Nanobody mutants against a Corynebacterium Pleckstrin homology domain-containing protein

Target sequence, possibly a single domain of this bacterial protein: MAELKITEQRVTVELDWWEKVVARRSHLTVPRRAIQAVTLVDDACTAVGEGRRVSATRVRGLTYTGTITTEDGSRSSSFVACHGRGPGIVLELKDVTLDRIVISTAAAHRYAALLNPA

Starting nanobody (VHH): QVQLQESGGGLVQPGGSLRLSCAASGFTLSTRIMGWFRQAPGKEREFVAASISALGATNYADSVKGRFTISTDNAKNTVYLQMNSLNSGDTAVYYCAAKSFGYPSSDSSEYYLYWGQGTQVTVSS

Computed backbone of the complex, before any changes:
């Protein structure tokens, strides 16, 4: 599964060896200040919603991993790494070319606490 | 009733080759992370290789990279480990294992749910 590495300045999505293949990238780094909202979800793959794959792989029931866009006339770009049925985290972004990050993780509560200190 | 059965172990000279097989039953192997581990006497079980054939992805321990190749035959529900350029450090019991897709990235054996009984590989000078 993908993991978040969180520092004071940056958040990096570290991809697993198989996620690197299907997403066609090794990692994704965004400025920490770019994160507008952090949402915990019960099912990360459901939270992805509809979109078109830019550089993503979807295998039904297994994974949806990579970059997708929505097509409502205003282009919206998401990076997703969701697997099976299980909890995850949604990061909404500003002032960068990527609008959203969605990942499956059992550590969703811990990441949310780290990203939103009281 | 998931079952994994290794075969193909044996005695081989240094520099030799050997191909291990692992027949899976009770699940379709192409949609799972399949792994090979090994354990030498007095040592902890160590990661050798993993694959998920539905995604075309493989991973190798540094000590075997370039010498060992993991592959699958989905029609036979069987995973293979081709071992080339064997040396005495490769002597171990080799285990086939399976985990669920999307488990943590750790190559730790604790994340593998199903195990075969193992096959002995001995590289003797």
């Amino acid at each position: 599964m993908a993991e978040l590495k969180i520092t004071e300045q940056r958040v990096t999505v570290e991809l697993d060896w198989w996620e690197k293949v299907v997403a066609r990238r090794s990692h994704l780094t965004v400025p920490r200040r770019a994160i507008q909202a952090v949402t915990l979800v019960d099912d990360a793959c459901t939270a992805v919603g509809e979109g078109r794959r830019v550089s993503a792989t979807r295998v039904r029931g297994l994974t949806y991993t990579g970059t997708i866009t929505t097509e409502d006339g205003s282009r919206s770009s998401s990076f997703v790494a969701c697997h099976g049925r299980g909890p995850g985290i949604v990061l909404e972004l500003k002032d960068v070319t990527l609008d959203r990050i969605v990942i499956s993780t059992a550590a969703a509560h811990r990441y949310a606490a780290l990203l939103n200190p009281a | 009733q998931v079952q994994l059965q290794e075969s193909g172990g044996g005695l081989v000279q240094p520099g030799g080759s050997l191909r291990l097989s692992c027949a899976a039953s009770g699940f379709t192997l192409s949609t799972r992370i399949m792994g090979w581990f090994r354990q030498a006497p007095g040592k902890e079980r160590e990661f050798v290789a993993a694959s998920i054939s539905a995604l075309g992805a493989t991973n190798y321990a540094d000590s075997v990279k370039g010498r060992f190749t993991i592959s699958t035959d989905n029609a036979k529900n069987t995973v293979y480990l081709q071992m080339n350029s064997l040396n005495s450090g490769d002597t171990a019991v080799y285990y086939c294992a399976a985990k669920s897709f999307g488990y943590p990235s750790s190559d730790s054996s604790e994340y593998y749910l199903y195990w075969g009984q193992g096959t002995q590989v001995t590289v003797s000078s």

The site combines helical target residues W17, W18, V21 and V22 with strand residues L62, T63 and H83, a largely nonpolar surface with the acidic loop residue D16 alongside. Numbering is sequential along each chain, with no antibody scheme. Every structure here is predicted, and every binding outcome is inferred from those structures without any measurement.

In the starting nanobody, I33 of CDR1 and A50, I52, A57 and N59 of CDR2 gather around target W17. Binder A57 also meets target W18 and V21, while binder L55 lies against target W18, V22 and T63. Binder T31 touches target L62. In CDR3, F101 spans target W18, L62, T63 and H83, and S105 rests against target D16. All swaps are in the binder, and each mutant is built on and compared with the baseline, the best design so far.

The I52L, F101L mutant is predicted to bind the target about as well as the baseline. In CDR2, L52 touches target W18 where isoleucine touched target W17. In CDR3, L101 keeps target W18 and L62 but no longer reaches T63 or H83 on the target. Both side chains stay hydrophobic, which may be enough here. The baseline stands.

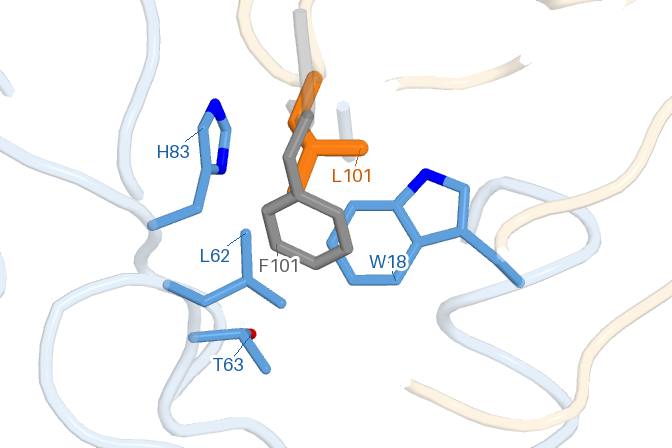
F101L beside target W18, L62, T63 and H83, with the old side chain gray, the new one orange and target residues blue. Dashes in these pictures mark polar contacts in a single prediction; only those that persist from model to model count as bonds in the text.

F101P alone: no real change in predicted binding. Like leucine, the compact proline ring holds target W18 and L62 and gives up target T63 and H83. The full reach of phenylalanine therefore seems dispensable. The swap is not kept.

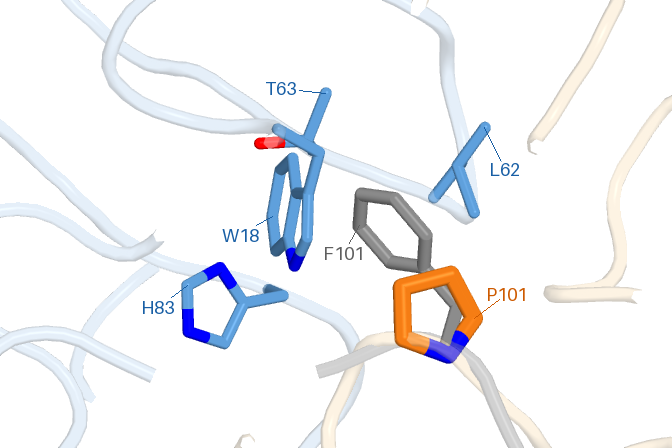
F101P with target W18, L62, T63 and H83.

Binding is computed for L55F with F101P, which neither helps nor hurts. The larger ring at 55 adds target V59 and L62 to the contacts leucine made, and binder I52 picks up target W18. P101 behaves as it does alone. Wider nonpolar contact brings no evident advantage, so the baseline stays.

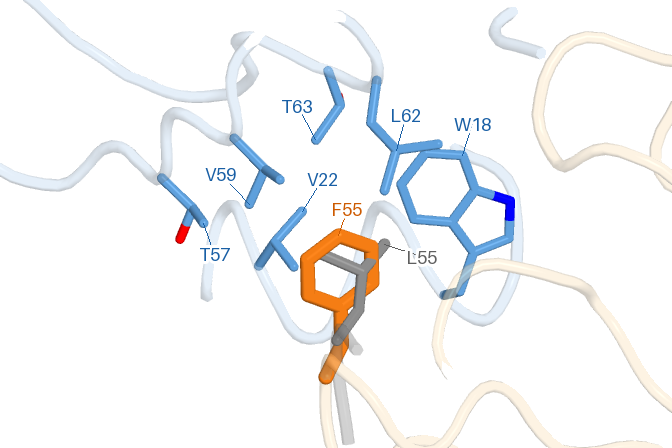
L55F among target W18, V22, V59, L62 and T63.

Under T31N, L55Y and F101Y, predicted affinity goes down sharply. The model cannot place this mutant reliably, so its new contacts are unknown. All three original residues touch target L62 or T63, and each replacement adds a polar group that could be costly to bury. No one swap can be blamed, and none is kept.

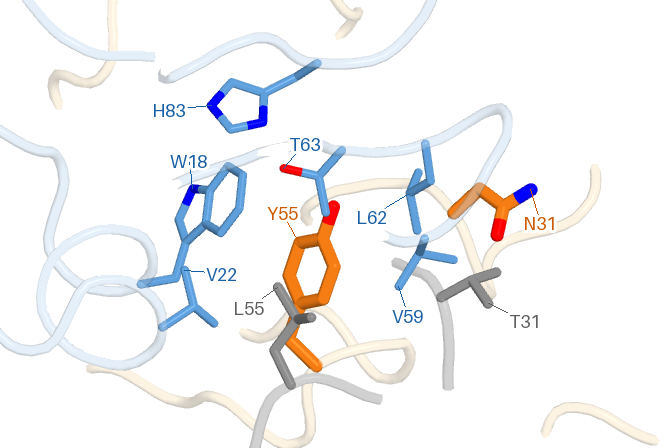
L55Y and T31N with target W18, V22, V59, L62, T63 and H83.

The L55Y, F101R mutant is expected to bind far worse. Leucine and phenylalanine both lay against target W18 and T63, and their replacements yield no dependable complex. A hydroxyl and a positive charge may be poor matches for that mostly nonpolar patch. The pair is dropped.

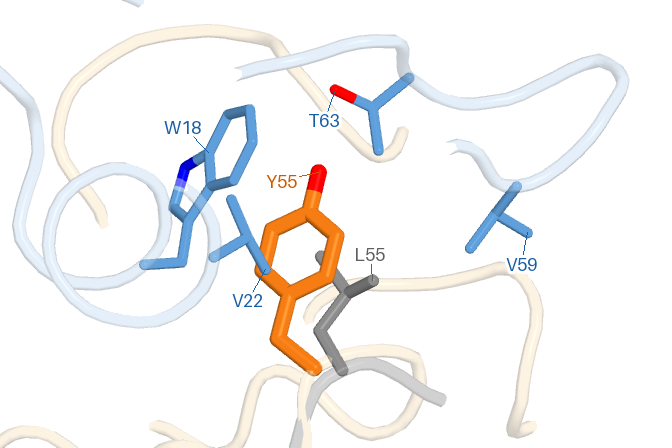
L55Y, with the mutant laid onto the earlier design's pose, near target W18, V22, V59 and T63.

G102A: a worse binder, by prediction. This CDR3 glycine only grazes target M1 and H83, and with alanine the binding arrangement becomes uncertain. Such light contacts do not explain the loss. The added methyl may disturb the loop in its present sequence, and the baseline keeps glycine.

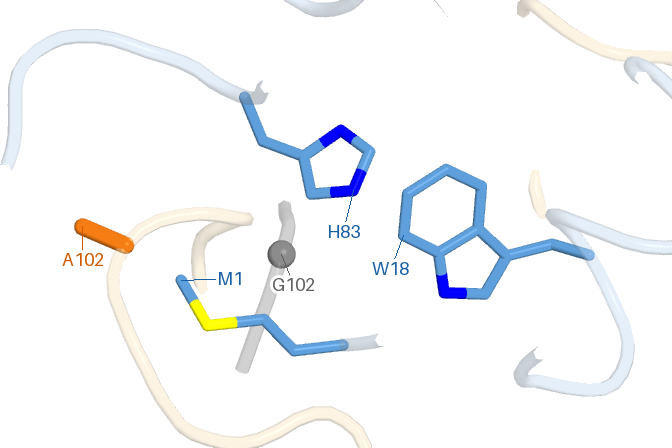
G102A, overlaid on the earlier design's pose, with target M1, W18 and H83.

Modelling A50T with F101Y shows a large loss of predicted binding, and no trustworthy placement. Binder A50 sits against target W17, where a branched threonine may not fit. Tyrosine at 101 again adds a hydroxyl to a ring that lay on target W18 and L62. Either could be responsible, and both are discarded.

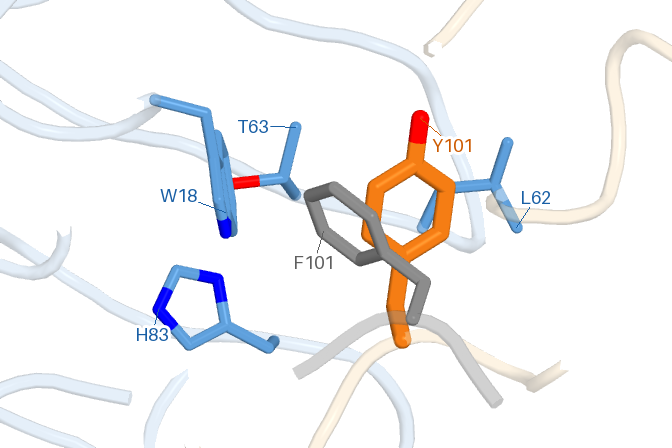
F101Y with target W18, L62, T63 and H83.

Under S51D, I52V and F101T, computed affinity falls steeply. In the baseline, S51 skims target W17 and I52 presses against it. The mutant brings a charge to that stretch of CDR2 and trims hydrophobic side chains at both 52 and 101. These are plausible costs, but there is no reliable structure to check them against. The starting design remains the baseline.

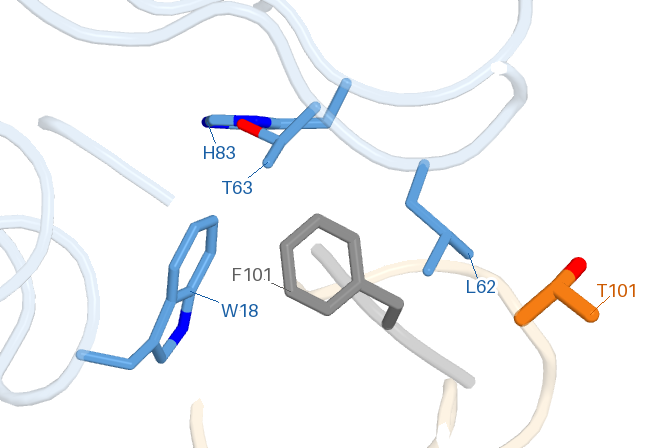
F101T, superimposed on the earlier design's pose, with target W18, L62, T63 and H83.

The F101P, S105K, S106G mutant is predicted to bind better. K105 keeps the contact serine had with target D16 and extends to target E3, placing a positive side chain by two acidic ones. S106 had no consistent contact, whereas G106 hydrogen bonds to target D16 through its backbone, perhaps helped by glycine's flexibility. P101 touches only target W18, which binder I52 now meets too. Since F101P alone is neutral, the gain probably involves 105 or 106, though their shares are unresolved. All three swaps enter the baseline.

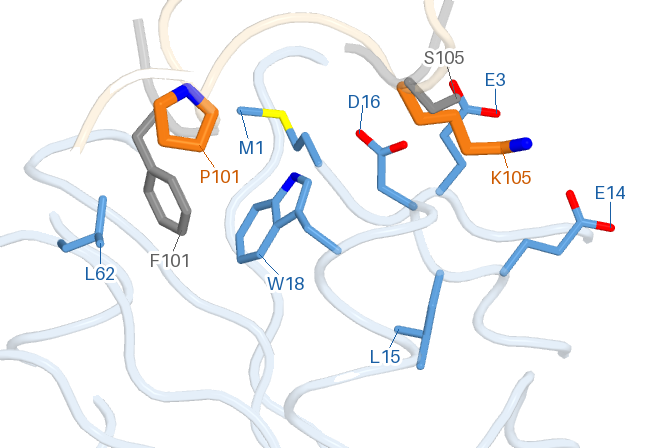
S105K and F101P with target M1, E3, E14, L15, D16, W18 and L62.

Y103S: a better predicted binder. The CDR3 tyrosine made only glancing contact with target M1 and D16, while S103 forms a backbone-to-backbone hydrogen bond with target M1. Nearby, binder K105 gains target E14 and L15, and binder D107 settles against target W17. As the new bond uses no side chain, the likely benefit is that removing a bulky ring lets the loop sit closer. This mutant becomes the baseline.

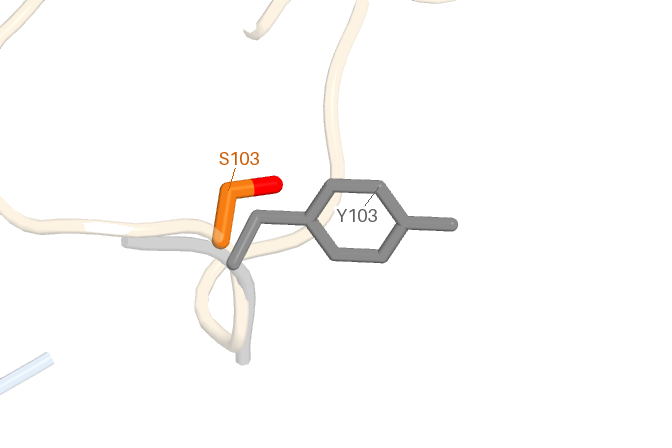
Y103S, with no target residue close enough to be drawn.

Binding is computed for A50Y, L55F and P101Y, which together hurt it badly. No convincing complex emerges. L55F was tolerated earlier, so suspicion falls more on the tyrosines: one replaces a small alanine against target W17, the other a compact proline against target W18. Crowding is a reasonable guess, and the baseline is unchanged.

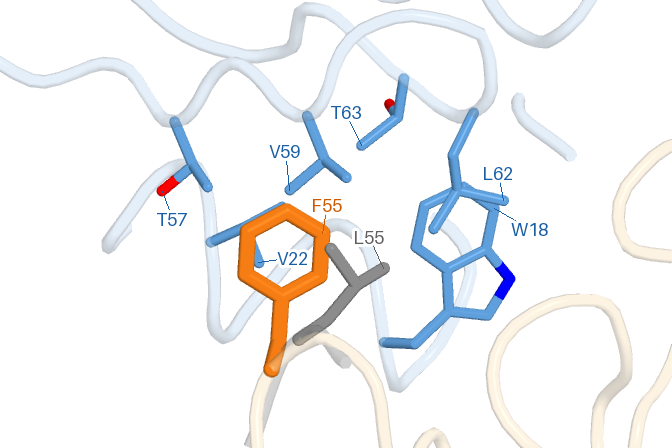
L55F, laid onto the earlier design's pose, among target W18, V22, V59, L62 and T63.

Under I52L, K105S and G106A, predicted affinity drops a long way. L52 retains target W18 but loses target W17 and L62. S105 just brushes target D16, where lysine covered target E3, E14, L15 and D16. A106 touches target W17 in place of the backbone bond to target D16, and binder D107 loses both its hydrogen bond and its packing with target W17. Much of the polar attachment of CDR3 seems to come undone at once. None of these swaps carries forward.

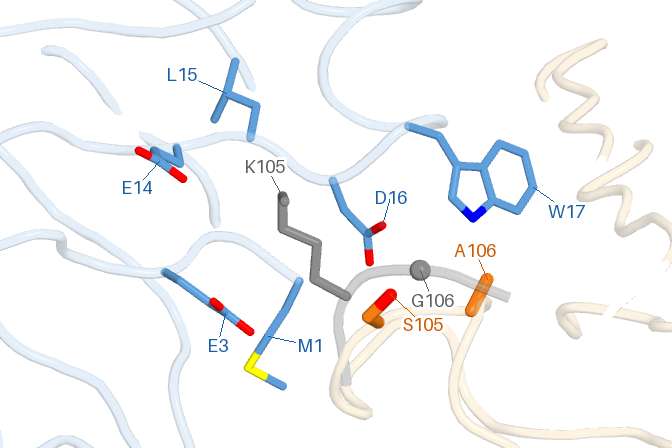
K105S and G106A with target M1, E3, E14, L15, D16 and W17.

The S51D, G102A, G106A mutant binds far worse in the prediction. D51 loses serine's faint contact with target W17, A102 leans on target H83, and A106 again trades the bond to target D16 for contact with target W17. Elsewhere, binder T31, I33 and A57 let go of target L62, W17 and V21, respectively, suggesting a shift across the interface. G106A is a recurring suspect, though not isolated. The mutant is set aside.

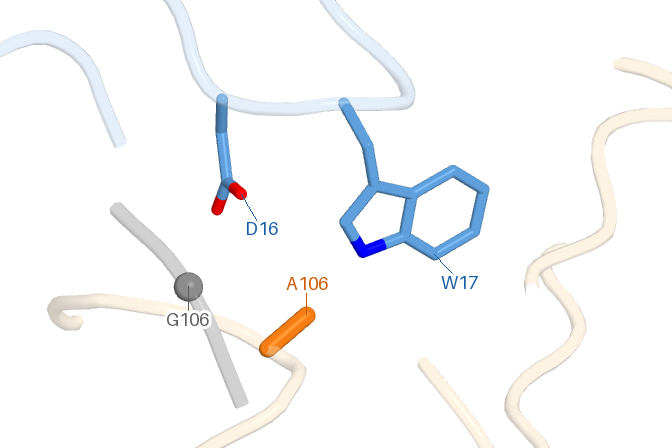
G106A with target D16 and W17, the old binder laid onto the new pose.

S51R with N59W: a much worse binder, as modelled. Binder N59 lies against target W17 and S51 is at its fringe. Both replacements are far larger and may crowd the way CDR2 fits around that tryptophan, although the mutant's position is too uncertain to tell. Neither is kept.

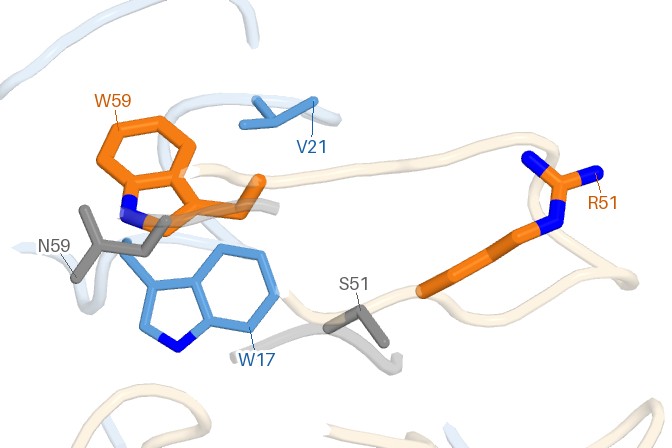
N59W and S51R with target W17 and V21.

Binding is modelled for N59I with D107V, which leaves it about where it was. I59 touches target W17 as asparagine did. V107 loses aspartate's hydrogen bond to target W17 and hardly meets the ring, while binder I52 and K105 lose target W17 and L15, respectively. The contacts do not explain why this costs so little, but the D107 bond appears not to be essential. The baseline holds.

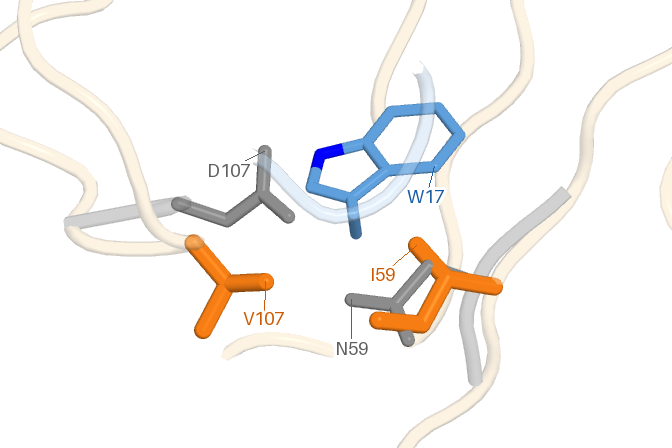
N59I and D107V with target W17.

Under G102D and P104T, expected affinity goes down. Both CDR3 positions remain marginal, with 102 grazing target M1 and 104 keeping a light touch on target D16 but not M1. The clearer losses are nearby, as binder P101 comes off target W18 and binder D107 stops packing against target W17. Replacing a glycine and a proline may reshape the loop. The swaps are left behind.

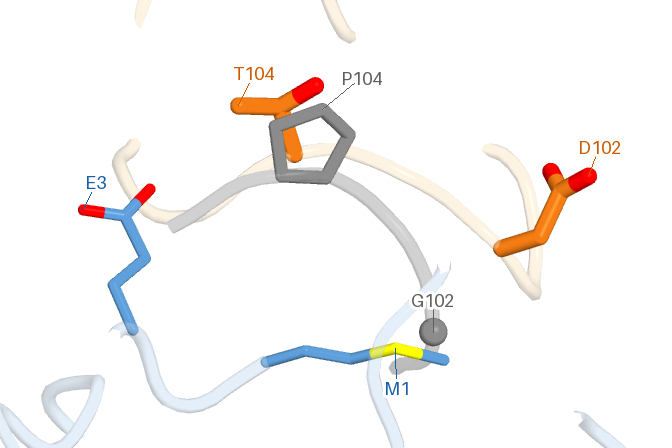
P104T and G102D with target M1 and E3.

The P101V, G102A mutant is predicted to bind better. Proline touched only target W18, while valine also reaches target L62 and H83, and binder I33 gains target W18. A102, like glycine, scarcely meets target M1. The contacts point to valine as a good nonpolar fit, but the swaps are not tested separately in this background. G102A alone hurt the starting design, so its effect seems to depend on the surrounding loop. Both join the baseline.

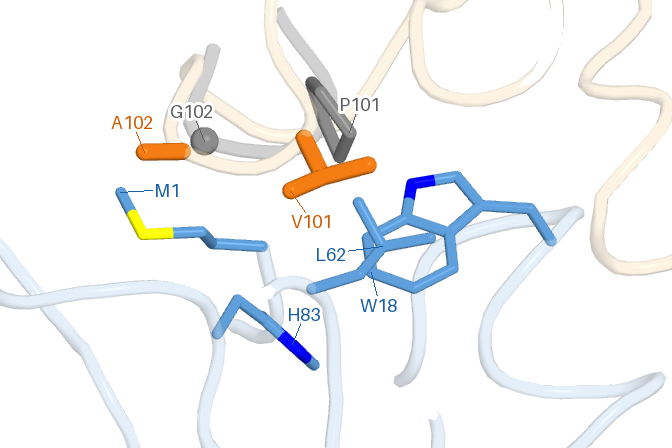
P101V and G102A with target M1, W18, L62 and H83.

I33P, G56Y and P104V: a far worse predicted binder, with no reliable bound arrangement. Binder I33 had contacted both target tryptophans, while G56 only skimmed target V21 and P104 target M1 and D16. Each swap adds or removes a proline or glycine, so altered backbone shape may matter as much as lost packing. The baseline is retained.

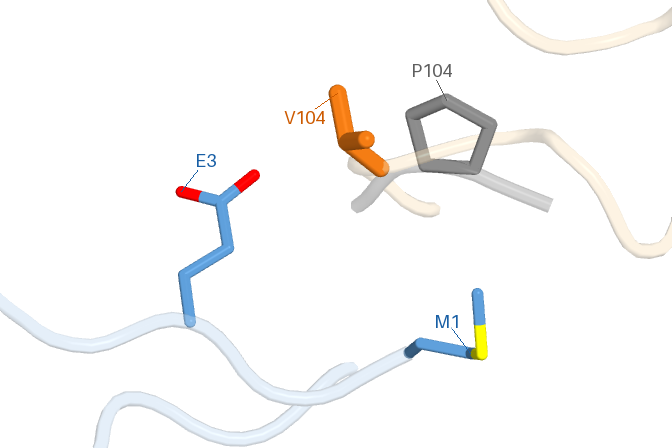
P104V with target M1 and E3.

The best design overall carries F101V, G102A, Y103S, S105K and S106G relative to the start, all in CDR3. It is predicted to bind far better than the starting nanobody, and its interface is modelled with confidence.

Final sequence: QVQLQESGGGLVQPGGSLRLSCAASGFTLSTRIMGWFRQAPGKEREFVAASISALGATNYADSVKGRFTISTDNAKNTVYLQMNSLNSGDTAVYYCAAKSVASPKGDSSEYYLYWGQGTQVTVSS

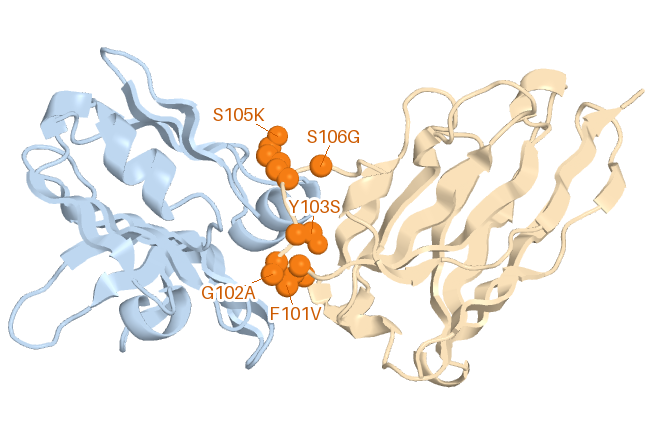
The whole final complex, with the target pale blue, the binder pale orange and side chains that differ from the start as orange spheres.

The predictions favor a binder that surrounds target W17 and W18 with small or aliphatic side chains: I33, A50, I52, L55 and A57, with N59 alongside. Binder L55 also covers target V22, V59, L62 and T63, and binder T31 adds contact with target L62. Phenylalanine at 55 and isoleucine at 59 can be tolerated without evident gain. Position 101 suits a nonpolar residue facing target W18, with valine, paired with A102, in the best design.

Along the target's acidic edge, the predictions favor a CDR3 that brings its backbone close. That means a small S103 bonding to target M1, a long, positive K105 beside target E3, E14 and D16, and G106 bonding to target D16. Binder D107 bonds to target W17 but appears replaceable.

They disfavor mutants with larger residues at binder position 50, charge at 51, tyrosine at 55, tryptophan at 59, polar or charged residues at 101, or alanine at 106, as well as those replacing I33, G56 or P104. These warnings all come from combined swaps, so they mark risks without assigning individual blame.